Student: The target is a methyltransferase from Escherichia coli.
Target sequence: MDNGIDWFFNFLYVNDERFLAVKNDSVLSTGAELVHTDFLGYQPDETFDVIVMNPPFLKRSDVKHVMHAIAMLAKRGRLQAILSAGVLFREDTLTKALRERVKQLGGQISPLPDDTFRESGTKVKTARLEIDLRR
Starting nanobody, numbered sequentially: QVKLQESGGGLVQPGESLTLSCAVSVRDFSKYDMGWYRQAPGKQREMVASILTTGIEIYLDSVKGRFTVSRDNTKNTVKLQMNSLKPEDTAIYYCNALYLTGSSITEYWGQGTQVTVSS

The two are predicted to dock like this:
Amino acid sequence: MDNGIDWFFNFLYVNDERFLAVKNDSVLSTGAELVHTDFLGYQPDETFDVIVMNPPFLKRSDVKHVMHAIAMLAKRGRLQAILSAGVLFREDTLTKALRERVKQLGGQISPLPDDTFRESGTKVKTARLEIDLRR
Amino acid sequence: QVKLQESGGGLVQPGESLTLSCAVSVRDFSKYDMGWYRQAPGKQREMVASILTTGIEIYLDSVKGRFTVSRDNTKNTVKLQMNSLKPEDTAIYYCNALYLTGSSITEYWGQGTQVTVSS
């Protein structure tokens, strides 16, 4: 049993259809007790200092998940996400809004090598989204 | 129905200051990202400053250090403090409210307030 030492910051991890939120106890929380579903319905009062994401891709779910996560990013927070490479060029309103928000926050979206795999084992073209508000 | 009303615009001399205010009539004001945009004659509208629901502040590079955005969630207001004004800051300034979730985008605009910095 972890002793719950509160050192520093909140951590959010989104993997496919599940997510883990660790609050003020990032190194000692047991992940099994904090695994949740329905990230898009998650509405916390607090913000997260580190957000790491490998969201689902179907029906622009990757864009939807990252937009949702940005709304809970702390003032000096960092966010990294693996997205479909389509986010680099799709012209739908939501994808354009994501690219504009990332630019406004000083972040970047860059392509990853073709051999990148998702956790499902499906080979897809992907991109890395990075935001670092400490700089 | 969301309504945004800007105030505080006017004519000033270079180097002077102005404070713009935007009153927002909405129930859940704290859920909106608030922003100030400007449009000079013959130019495209550009973001000047935004303050997100989390308190993150975003600024156009040319106004960093001179302009400060702030919000008061108890009074449903957003303000733009504009210091060291220059003639190139002359524009109509618009208040913007954005409800940006993972599944929807809802955006509202005010009518604008004129800021003129004489040369």

Tutor: All structures and effects on binding here are a model's predictions, with no experiment behind them.

Student: What happens with the nanobody swaps I56W and G102N?

Tutor: I56, in CDR2, packs against target K75 and L133, while G102, in CDR3, grazes target K64, M67, H68 and L94. Computed binding goes down sharply, and no reliable pose emerges. Tryptophan may be too bulky, but either swap could be responsible.

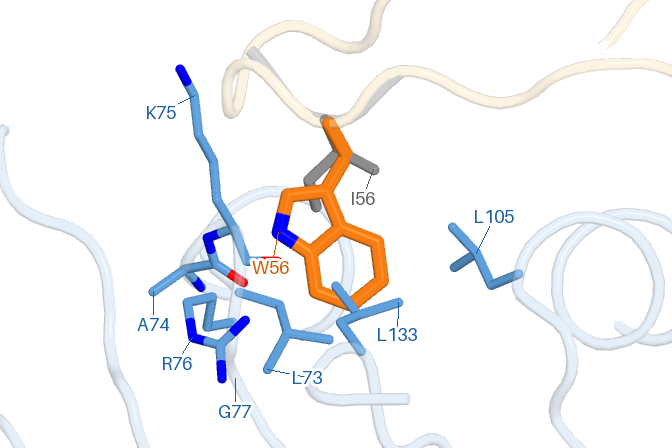
I56W overlaid on the baseline pose near target K75 and L133, with the old side chain gray, the new one orange and target residues blue. These views use one predicted model apiece and draw its polar contacts as dashes; some don't hold up in repeat predictions, and the text doesn't count them.

Student: And T54V with L100I?

Tutor: T54, in CDR2, rests on target T47 and M72, and L100, in CDR3, on target M67. Predicted binding is much weaker, with the pose uncertain. Losing a hydroxyl at 54 or branching nearer the backbone at 100 might spoil the fit.

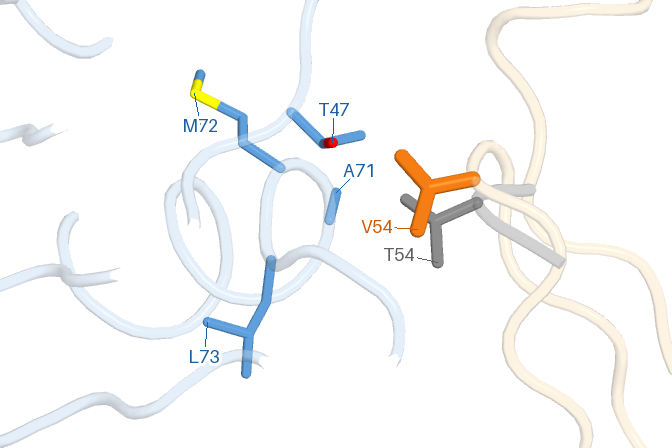
T54V beside target T47 and M72.

Student: What about G55R and I56V?

Tutor: G55 brushes target K75, which I56 also contacts. Computed binding falls steeply, leaving no dependable pose. Arginine brings positive charge near a lysine, and valine offers less packing surface, so both are suspects.

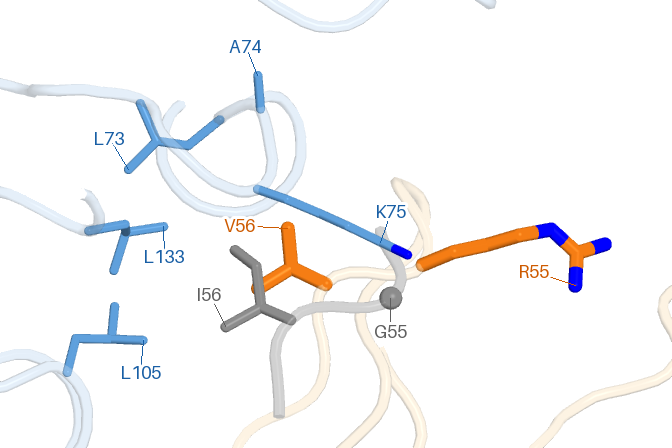
G55R and I56V near target K75 and L133.

Student: How does L52F with G55L fare?

Tutor: L52, in CDR2, only skims target R101 and L105, as G55 does target K75. Predicted binding is far weaker, and the nanobody cannot be placed confidently. Light contact may not mean room for larger side chains.

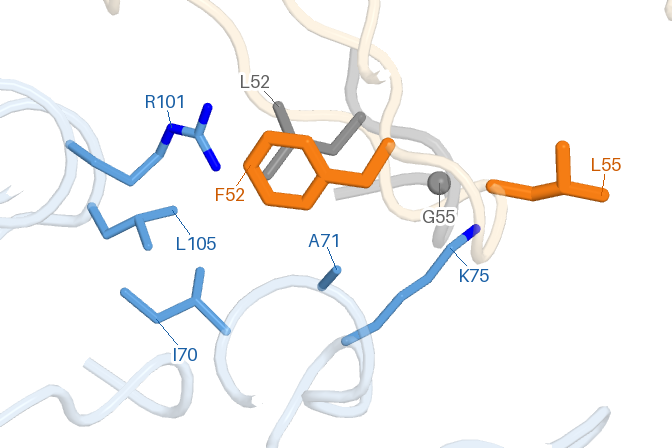
L52F and G55L near target K75, R101 and L105.

Student: Suppose G55L comes with I58Y?

Tutor: Besides G55's slight contact, this alters I58, a CDR2 residue lying against target Q104 and L105. Computed binding drops heavily, without a trustworthy pose. Tyrosine might crowd that helix, though G55L could suffice.

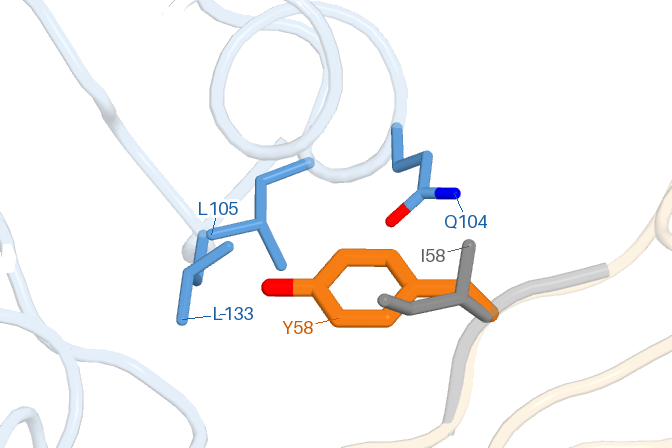
I58Y overlaid on the baseline pose by target Q104 and L105.

Student: What do L100V and G102E do?

Tutor: L100 leans on target M67, and G102 lightly meets the patch around target K64. Predicted binding is much weaker, and the pose is unresolved. Valine may fall short of M67, or glutamate may be costly to bury despite the nearby lysine.

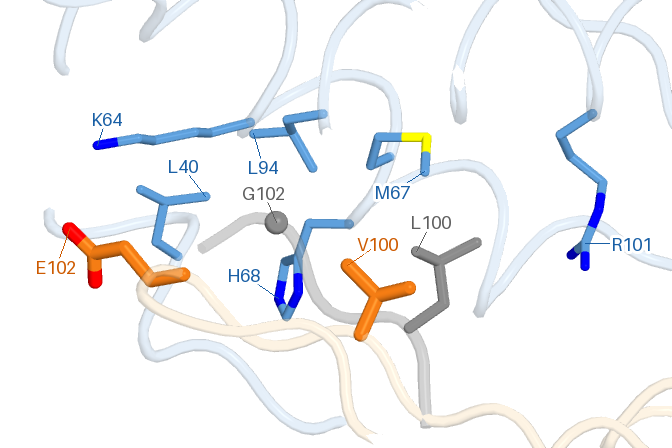
L100V and G102E overlaid on the baseline pose near target K64, M67 and H68.

Student: How about I56E alone?

Tutor: It replaces the isoleucine nestled against target K75 and L133. Computed binding goes down a long way, with no convincing pose. That contact probably depends on nonpolar packing with leucine and lysine's carbon chain, which an opposite charge cannot replace.

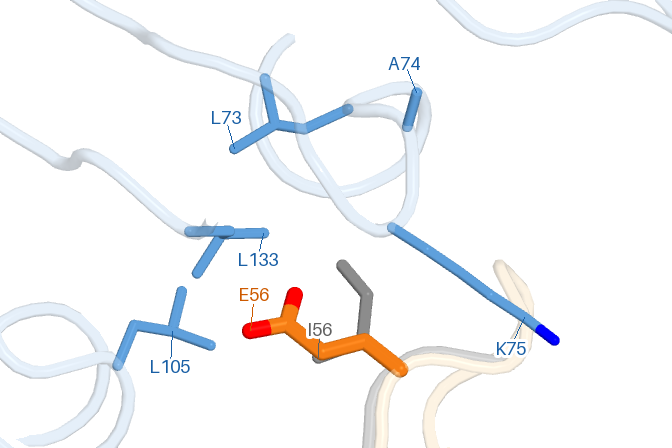
I56E overlaid on the baseline pose near target K75 and L133.

Student: And G55S by itself?

Tutor: G55 makes just that glancing contact with target K75. Predicted binding is weaker, and the pose is doubtful. Since even serine costs something, the loop may need glycine's backbone freedom, which would also fit the designs containing arginine or leucine here.

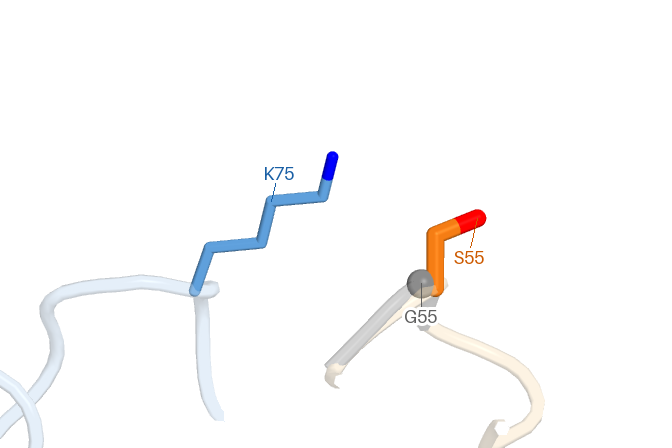
G55S beside target K75.

Student: What comes of D33N with T54R?

Tutor: D33, in CDR1, forms a salt bridge with target R101, and T54 sits against target T47 and M72. Computed binding plunges, and no firm pose remains. Asparagine removes the bridge's negative charge and arginine adds bulk, but their effects are not separated.

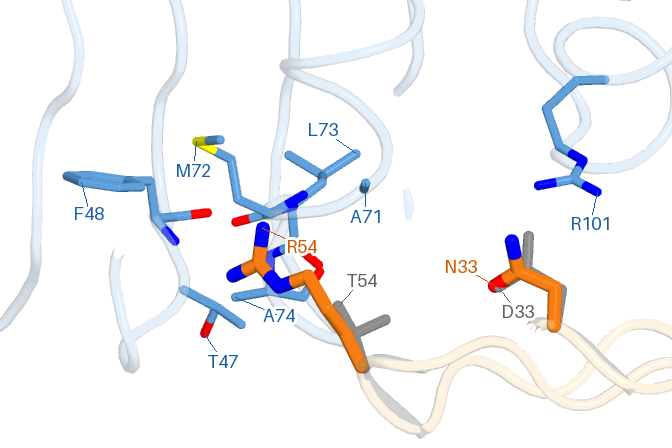
D33N and T54R overlaid on the baseline pose near target R101, T47 and M72.

Student: What does I56V do on its own?

Tutor: It trims one carbon from the side chain touching target K75 and L133. Predicted binding is far weaker, again without a credible pose. With tryptophan and glutamate also faring poorly, the site seems to need isoleucine's size as well as its nonpolar character.

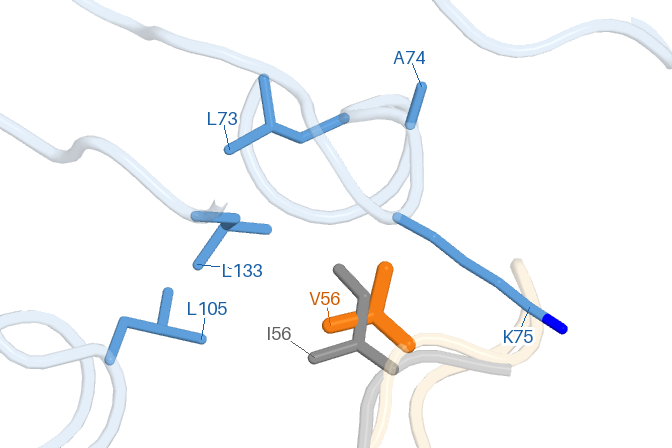
I56V near target K75 and L133.

Student: And D33Q?

Tutor: D33 is the charged partner of target R101. Computed binding goes down greatly, and the placement is uncertain. Glutamine is longer and, like asparagine, neutral, so the salt bridge looks like an anchor.

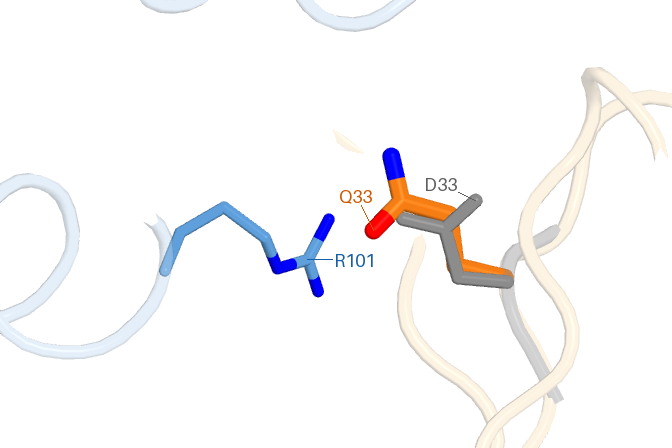
D33Q overlaid on the baseline pose beside target R101.

Student: How do L52V and I56D turn out?

Tutor: L52 grazes target R101 and L105, and I56 presses on target K75 and L133. Predicted binding is much weaker, with no settled pose. Short, charged aspartate could explain that, so little can be said about L52V.

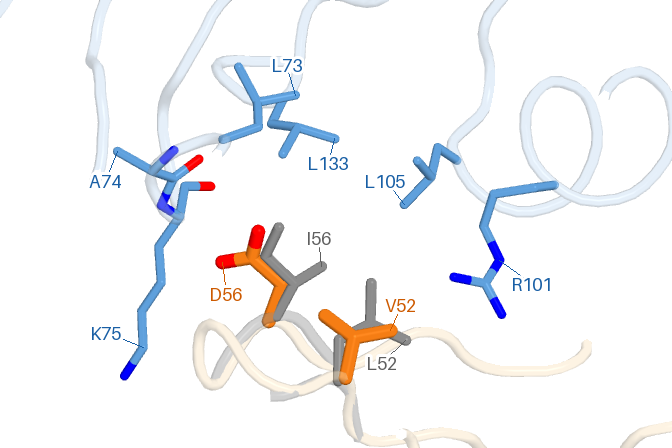
L52V and I56D overlaid on the baseline pose near target K75, R101 and L133.

Student: What about L98G with G102A?

Tutor: L98, in CDR3, just reaches target R101, and G102 skims target K64, M67, H68 and L94. Computed binding goes down, so the baseline remains the starting nanobody. A102 packs against target K64, while G98 has no lasting target contact. Removing leucine may loosen the loop, though neither swap is isolated.

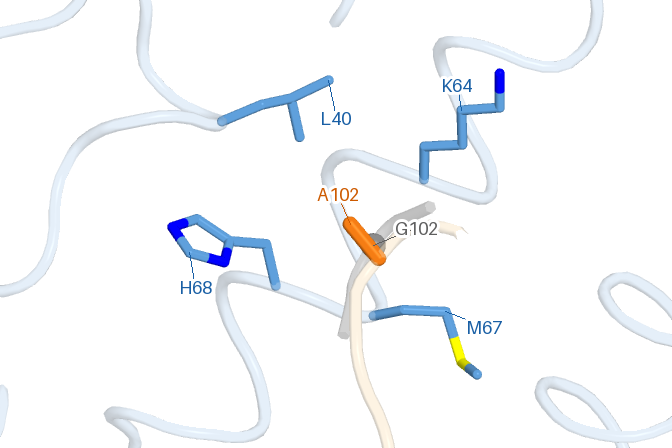
G102A near target K64, M67 and H68.

Student: And T54W?

Tutor: T54 is tucked against target T47 and M72. Predicted binding is far weaker, and no clear pose is found. The large ring probably lacks room. As the design with valine also fares poorly, small size alone may not suffice.

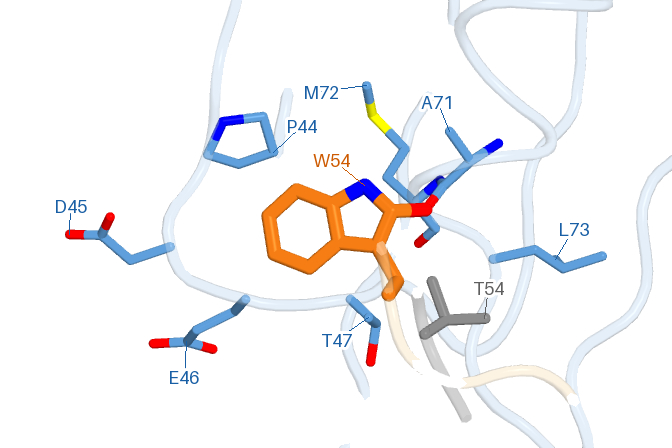
T54W near target T47 and M72.

Student: What happens with L52M and L100M?

Tutor: L52 brushes target R101 and L105, and L100 rests on target M67. Computed binding goes up, and this design becomes the baseline. M52 keeps those light contacts and adds one with target I70, while M100 still packs on target M67. Flexible, unbranched methionine may settle in more easily, but the contacts explain little, and neither swap can take sole credit.

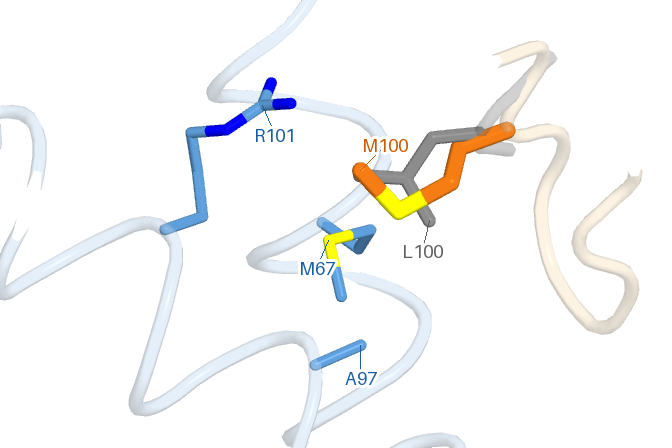
L100M near target M67, A97 and R101.

Student: What does G102F do on that baseline?

Tutor: G102 now makes only faint contact with target K64 and L94. Predicted binding is much stronger, and the swap joins both methionines in the baseline. F102 packs against target L40, K64 and H68, and the nanobody's M100 gains target R101. The ring probably covers a patch that glycine leaves bare. Alanine, asparagine and glutamate offer less nonpolar surface, although each appears only alongside another swap.

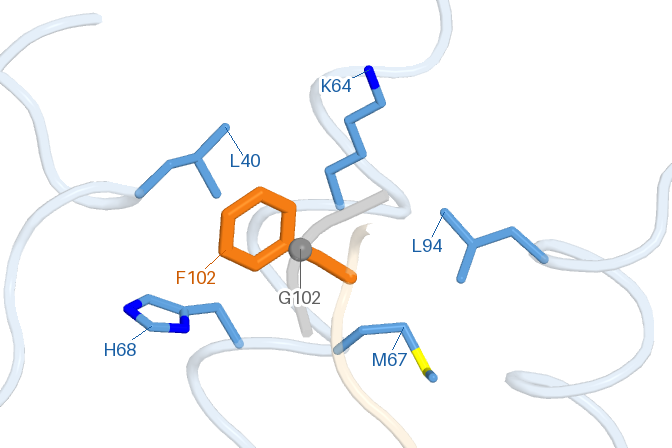
G102F among target L40, K64 and H68.

Student: And M100Y?

Tutor: M100 lies against target M67 and R101. Computed binding goes down sharply, so methionine stays. Y100 keeps both partners, but the nanobody's F102 loses target H68. The rigid tyrosine may shift the loop and unseat the phenylalanine.

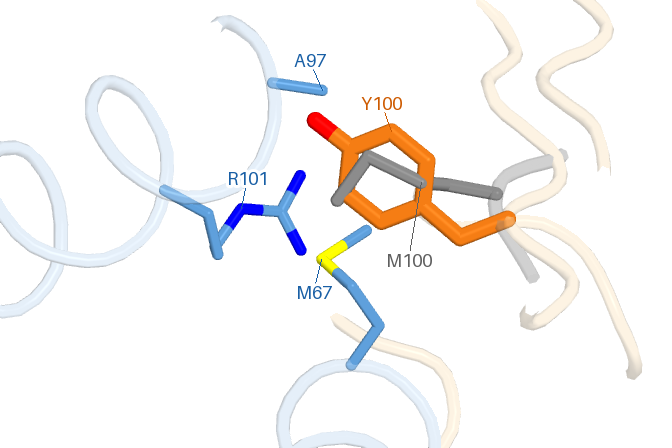
M100Y near target M67, A97 and R101.

Student: Which design is best overall?

Tutor: The one carrying L52M, L100M and G102F. Its predicted binding is far stronger than the starting nanobody's, and its interface is modelled confidently.
Final sequence: QVKLQESGGGLVQPGESLTLSCAVSVRDFSKYDMGWYRQAPGKQREMVASIMTTGIEIYLDSVKGRFTVSRDNTKNTVKLQMNSLKPEDTAIYYCNALYMTFSSITEYWGQGTQVTVSS

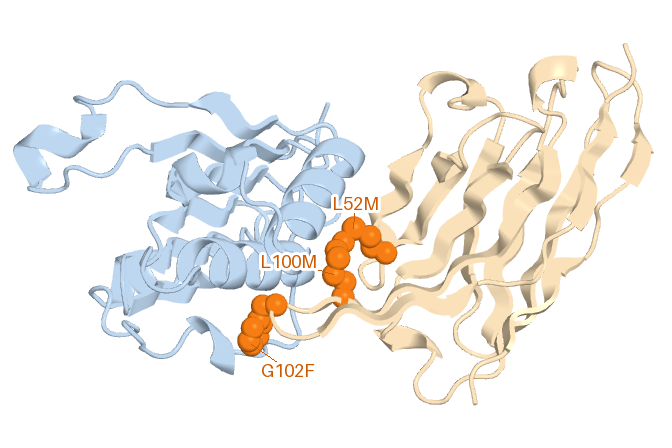
The whole final complex, with the target pale blue, the nanobody pale orange and the changed side chains as orange spheres.

Student: What does this target want from a binder?

Tutor: The predictions favor one salt bridge amid closely fitted, mostly nonpolar packing. That means aspartate at nanobody position 33 for target R101, small threonine at 54 against target T47, glycine at 55, and isoleucine at 56 against target K75 and L133. The nanobody's I58 covers target Q104 and L105, its framework M47 also meets target Q104, and its I105 rests on target L94, though none is varied alone.

They also favor methionines at 52 and 100, both packing on target R101, with M100 reaching target M67 too. The clearest gain is phenylalanine at 102, across target L40, K64 and H68.

They disfavor neutralizing 33, adding a side chain at 55, shortening or charging 56, and placing large rings at 54 or 100. Extra bulk is rewarded at 102, but a slight contact elsewhere is no promise of free space.